Target, ribosomal silencing factor RsfS from Actinomycetota: MTYRGDPSDTRELALAAAAIAYEKKAEDVVLLDMRGLVDYTDFLVICTGRTPRQTKAISEEIRHRLKKDMGVTPRRVEGEKEGDWILIDALDIVVHVFTPEARDFYRLDRLWREAPLEQFAPSPA

Starting nanobody, numbered sequentially rather than by an antibody scheme: QVQLVESGGALVQPGGSLRLSCAASGFTSRILAVRWYRQAPGKEREWVAGMMVDGGSTSYEDSVKGRFTISRDDARNTVYLQMNSLKPEDTAVYYCNVVDFGMYWGQGTQVTVSS

Computed backbone of the complex, before any changes:
């Protein structure tokens, strides 16, 4: 699935990042709608790469495609050297790419129980 | 302005102890996780210990289990790494890592374990 939405629509931006992660074989891709709950971002996108090498590859693809396809350059990317937890801060959305062990330990989706959670599932072609 | 200031690094003998501190300030949102990493000369930075702030769960890299303890003073927003039974292979620059909705690193503090 390729998302073609308006990057100024923050849900559409989050779906684009999720789709890119999915196409790069990320597992368990979810979106958390943070609007009205916090003031620093509108959506979290959380996904899993099996190894630090894969998390780096997913992160690189998301950064590349957001810039190329949506005109969005993340403000900050942290944790790429380590690869166990990569954070991509694109202001209106924040993407978290975890290895499975880090995902299971930190469980960010539990911290925000009020946030509507959506499992990413691409539409059939 | 987010600031992380590490301290407590020193030269110690094998078998010795050190306590590293990381004073965190300038955070405007809830801190989610605190972690310690280290980087030995010529090696990549590696994870050492982590703490989930909500609930206080901790996790450690296998080679430091039972010797290192991560802790946090909630009132002072300070993270600690108590290091006991230090070995020459623990020699590294130790980095504090703090995550809220961003991820931040300190500048590091040098620990040297040498006879």
């Amino acid at each position: 699935m390729t998302y073609r939405g308006d990057p100024s629509d923050t849900r559409e931006l989050a779906l684009a990042a999720a789709a890119i992660a999915y196409e790069k074989k990320a597992e368990d891709v979810v979106l958390l709608d943070m609007r009205g709950l916090v003031d620093y971002t509108d959506f979290l996108v959380i996904c899993t790469g099996r190894t630090p090498r894969q998390t780096k590859a997913i992160s690189e693809e998301i950064r590349h495609r957001l810039k190329k396809d949506m005109g969005v350059t993340p403000r900050r990317v942290e944790g790429e050297k380590e690869g166990d937890w990569i954070l991509i801060d694109a202001l209106d959305i924040v993407v978290h790419v975890f290895t499975p062990e880090a995902r299971d330990f930190y469980r960010l989706d539990r911290l925000w129980r009020e946030a509507p959670l959506e499992q990413f599932a691409p539409s059939p072609a | 302005q987010v600031q992380l200031v590490e301290s407590g690094g020193a030269l110690v003998q094998p078998g010795g102890s050190l306590r590293l501190s990381c004073a965190a300030s300038g955070f405007t949102s809830r801190i989610l996780a605190v972690r310690w990493y280290r980087q030995a000369p010529g090696k990549e930075r590696e994870w050492v210990a982590g703490m989930m702030v909500d609930g206080g769960s901790t996790s450690y890299e296998d080679s430091v289990k039972g010797r290192f303890t991560i802790s946090r003073d909630d009132a002072r927003n300070t993270v600690y790494l108590q290091m006991n039974s230090l070995k020459p292979e623990d020699t590294a620059v130790y980095y504090c890592n703090v995550v809220d909705f961003g991820m931040y690193w300190g500048q590091g503090t040098q620990v040297t374990v040498s006879s």

Every structure and binding effect here is computed, not measured.

## Round 1

Q: The binder's V99, in CDR3, rests against target W85. Does V to L at position 99 weaken or strengthen binding?

A: It weakens predicted binding sharply, leaving no reliable pose. The space beside W85 may be too tight for a larger side chain. The starting design remains the running best.

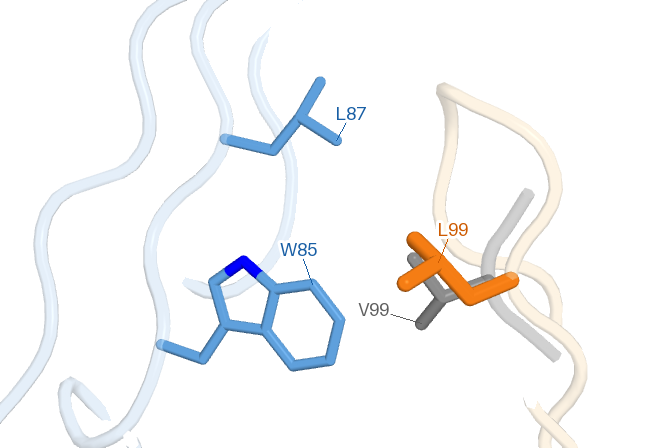
V to L at position 99 near target W85 and L87, with the old side chain gray, the new one orange and target residues blue. In every panel, a dashed line is a polar contact in that particular model; the discussion ignores those that don't recur across predictions.

## Round 2

Q: The binder's T58 (CDR2) grazes target F105, while its F101 (CDR3) meets target M34, V38, Y40, L44 and W112. Would T to V at position 58 with F to A at position 101 be a gain or a loss?

A: A large predicted loss. No dependable complex emerges, and neither change can be blamed alone.

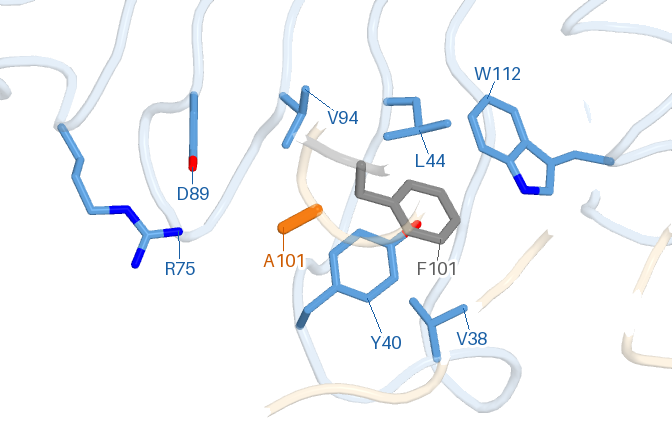
F to A at position 101 near target V38, Y40, L44 and W112.

## Round 3

Q: The binder's S59 (CDR2) touches target F105, and its Y104 (CDR3) lies against target R76. How would you rate S to N at position 59 with Y to T at position 104?

A: Very harmful, most likely. The binder's placement becomes uncertain. Losing an aromatic ring beside arginine could matter, though the changes are not separated.

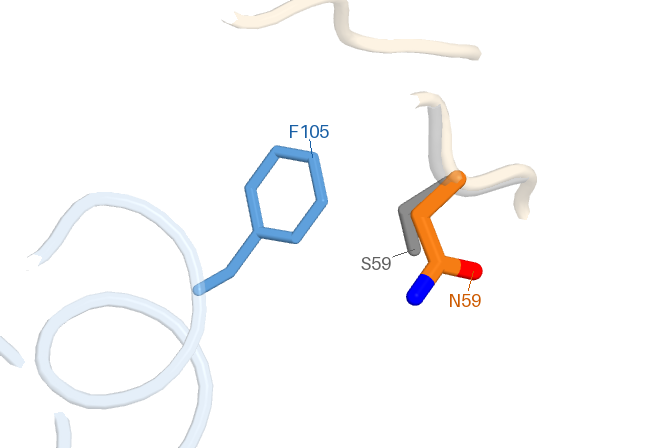
S to N at position 59 beside target F105, overlaid on the earlier pose.

## Round 4

Q: The binder's D54 (CDR2) contacts target L111, and its V99 contacts target W85. Does D to T at position 54 with V to I at position 99 weaken or strengthen binding?

A: It greatly weakens modelled binding, with no convincing pose. Isoleucine, like leucine, may crowd W85, but threonine could contribute.

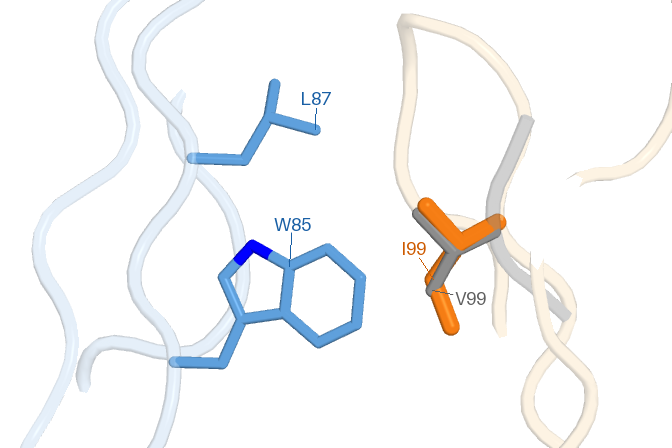
V to I at position 99 near target W85 and L87.

## Round 5

Q: Would D to P at position 54, where the binder touches target L111, be a gain or a loss?

A: A heavy computed loss. The binder finds no clear position. Proline restricts the backbone and lacks an amide hydrogen, so it may distort CDR2.

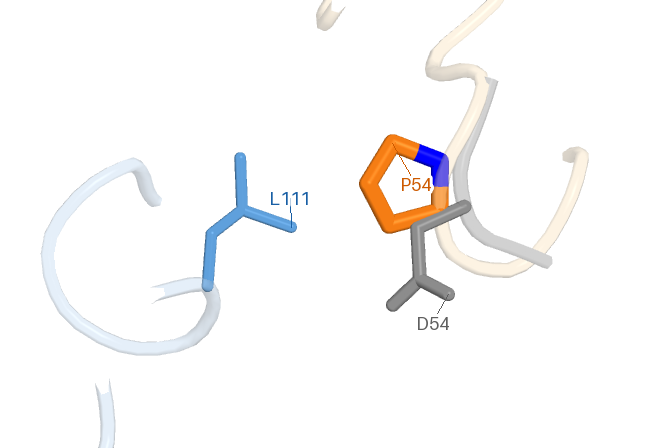
D to P at position 54 beside target L111, overlaid on the earlier pose.

## Round 6

Q: The binder's T58 brushes target F105, and its S59 sits against that ring. How would you rate T to V at position 58 with S to K at position 59?

A: Beneficial, most likely, and both enter the running best. Their contacts stay the same, while binder M103 loses its backbone hydrogen bond to target R76, so contacts do not explain the gain. Lysine's long carbon chain may cover F105 better than serine does.

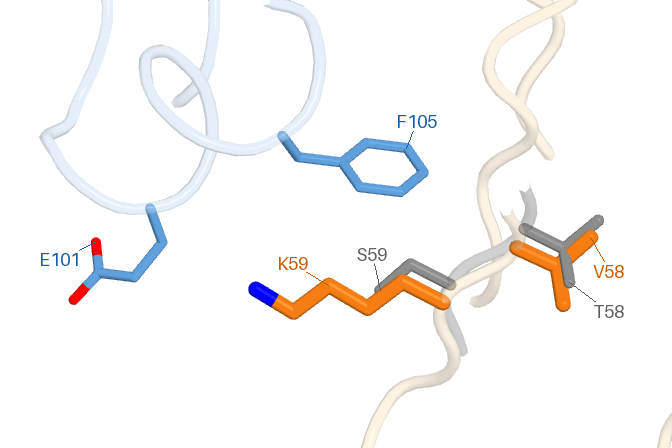
S to K at position 59 and T to V at position 58 near target E101 and F105.

## Round 7

Q: The binder's S57 (CDR2) meets target F105, and its V99 meets target W85. Does S to N at position 57 with V to I at position 99 weaken or strengthen binding?

A: It weakens predicted binding severely, and the pose is unresolved. Crowding at position 99 again fits, although asparagine may share the blame.

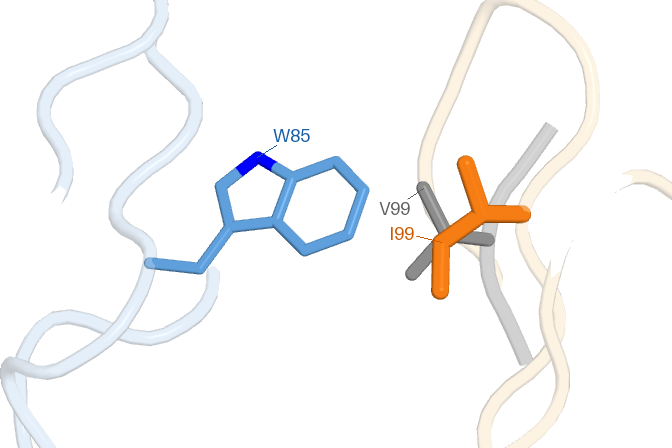
V to I at position 99 beside target W85.

## Round 8

Q: The binder's G50 (CDR2) lies just within reach of target F105 and Y106. Would G to L at position 50 be a gain or a loss?

A: A large modelled loss, without a trustworthy pose. There is probably too little room for leucine beside these rings.

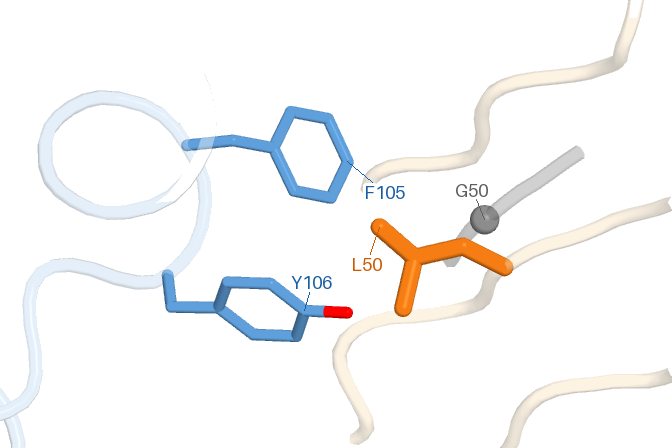
G to L at position 50 near target F105 and Y106.

## Round 9

Q: The binder's K59 leans on target F105, and its M103 (CDR3) nestles against target E78, W85 and L87. How would you rate K to S at position 59 with M to G at position 103?

A: Very harmful, most likely. No credible complex forms. Glycine may leave a hollow beside W85 and L87, and giving up lysine may add to the cost.

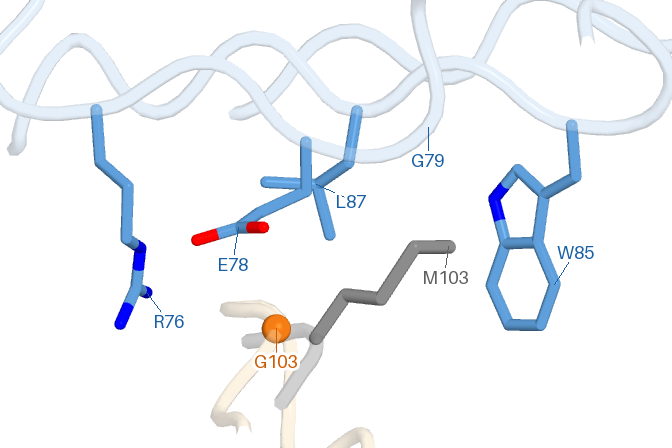
M to G at position 103 near target E78, W85 and L87.

## Round 10

Q: The binder's D54 touches target L111, and its F101 occupies the hydrophobic patch around target Y40. Does D to M at position 54 with F to I at position 101 weaken or strengthen binding?

A: It weakens predicted binding. M54 still touches L111, while I101 keeps only Y40. Branched isoleucine may fit awkwardly, or CDR2 may prefer aspartate.

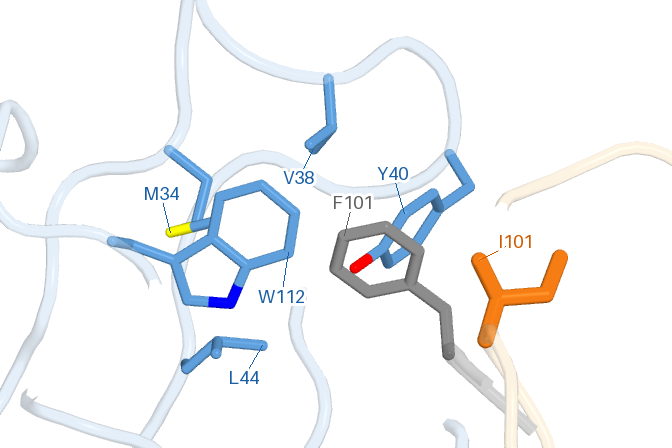
F to I at position 101 near target M34, V38, Y40, L44 and W112.

## Round 11

Q: The binder's R35 (CDR1) forms a salt bridge with target D84 and lies against W85 and Y106; its K59 meets target F105. Would R to V at position 35 with K to G at position 59 be a gain or a loss?

A: A steep predicted loss. The binder shifts pose, with V35 against target L111 and G59 making no lasting contact. The lost charge pair and ring contacts plausibly set the earlier orientation.

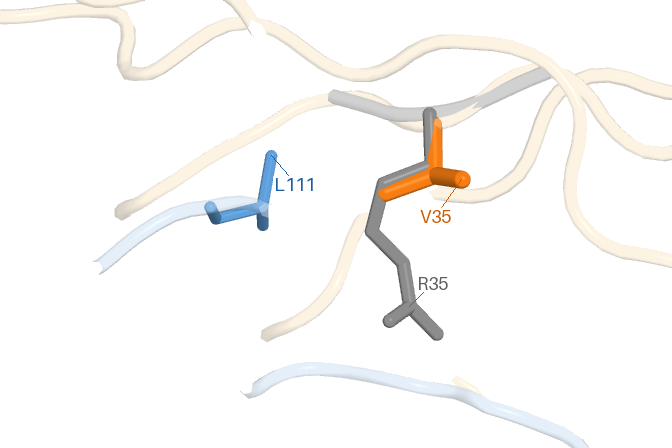
R to V at position 35 near target L111, with the old binder overlaid on the new pose.

## Round 12

Q: The binder's L32 (CDR1) contacts target L111 and W112, and its M103 contacts target E78, W85 and L87. How would you rate L to V at position 32 with M to T at position 103?

A: Very harmful, most likely. The binding mode becomes unclear. Either shorter side chain may fail to reach its hydrophobic partners.

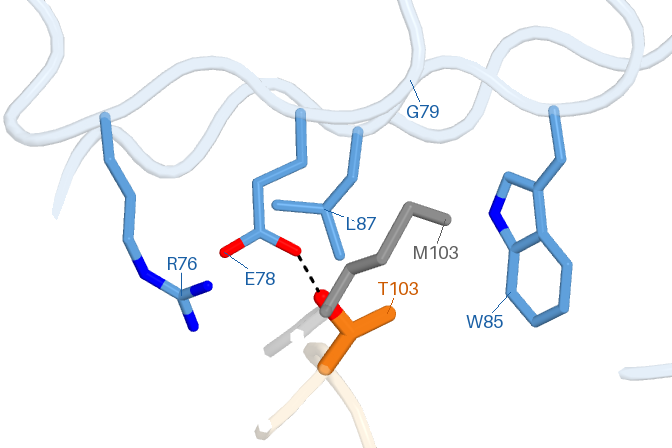
M to T at position 103 near target E78, W85 and L87.

## Round 13

Q: Does M to L at position 103, where the binder meets target E78, W85 and L87, weaken or strengthen binding?

A: It weakens computed binding greatly, leaving no settled pose. Leucine is hydrophobic and similar in size, so the site probably needs methionine's flexible, unbranched shape.

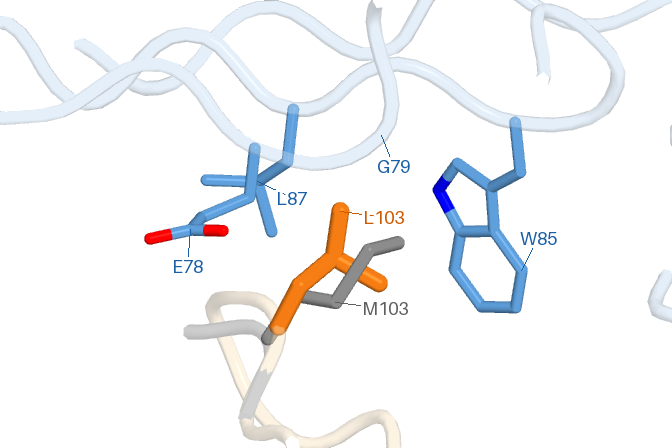
M to L at position 103 near target E78, W85 and L87, overlaid on the earlier pose.

## Round 14

Q: The binder's R35 pairs with target D84, and its F101 sits in the patch around target Y40. Would R to G at position 35 with F to Q at position 101 be a gain or a loss?

A: A major predicted loss, with no reliable placement. Removing the salt bridge, putting a polar amide among hydrophobic residues, or both could be responsible.

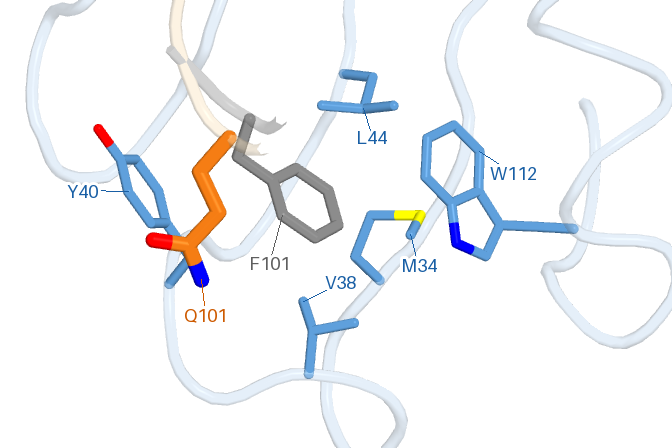
F to Q at position 101 near target V38, Y40 and W112, overlaid on the earlier pose.

## Round 15

Q: The binder's F101 reaches target M34, V38, Y40, L44 and W112. How would you rate F to A at position 101 alone?

A: Beneficial, most likely, and it joins the running best. A101 keeps only Y40, which binder S29 now also touches, while binder W105 loses a hydrogen bond to target E78. Removing the ring may let CDR1 settle closer. This design differs from the round 2 variant only by K59, suggesting that alanine's benefit depends on that lysine.

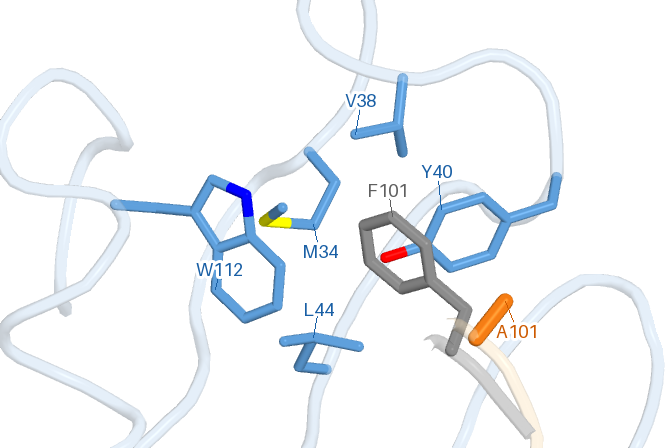
F to A at position 101 near target M34, V38, Y40, L44 and W112.

## Round 16

Q: The binder's S29 (CDR1) touches target Y40, and its V58 skims target F105. Does S to T at position 29 with V to T at position 58 weaken or strengthen binding?

A: It strengthens predicted binding, and both changes are kept. Each position retains its partner. The extra methyl of T29 may suit Y40's ring, but neither change is isolated.

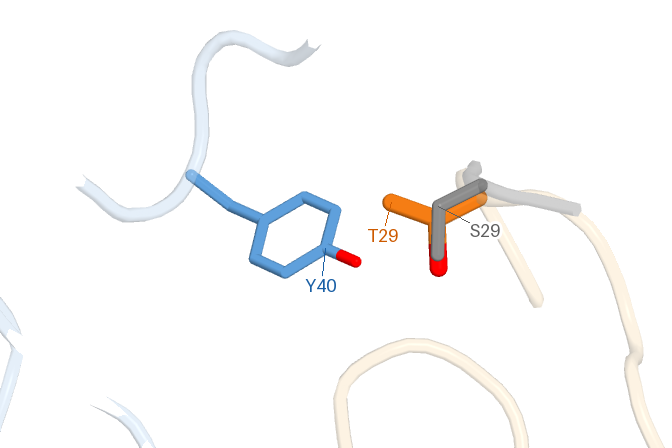
S to T at position 29 beside target Y40.

## What the predictions favor

The overall best design: QVQLVESGGALVQPGGSLRLSCAASGFTTRILAVRWYRQAPGKEREWVAGMMVDGGSTKYEDSVKGRFTISRDDARNTVYLQMNSLKPEDTAVYYCNVVDAGMYWGQGTQVTVSS

It differs from the start by T29, K59 and A101 and is predicted to bind far better, with moderate confidence in the modelled interface.

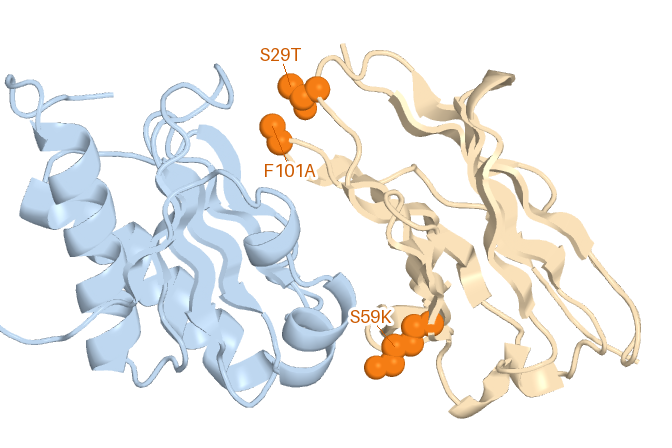
The final complex, with the target pale blue, the binder pale orange and side chains that differ from the start as orange spheres.

The predictions favor a close fit around target W85: compact valine at binder position 99, flexible methionine at 103, and arginine at 35 to pair with target D84. The binder's framework Y37 and R45, never varied, add a hydrogen bond to target D84 and a salt bridge with target E82, while its Y104 hydrogen-bonds to target R76.

They also favor lysine at binder position 59 against target F105 and, alongside it, alanine at 101 and perhaps threonine at 29 against target Y40. Touching more residues is not always better.

The clearest things to avoid in the binder are extra bulk at 50 or 99, proline at 54 and leucine at 103. Replacing R35, shortening M103 and making other substitutions at D54 also look unfavorable, though only paired changes support this.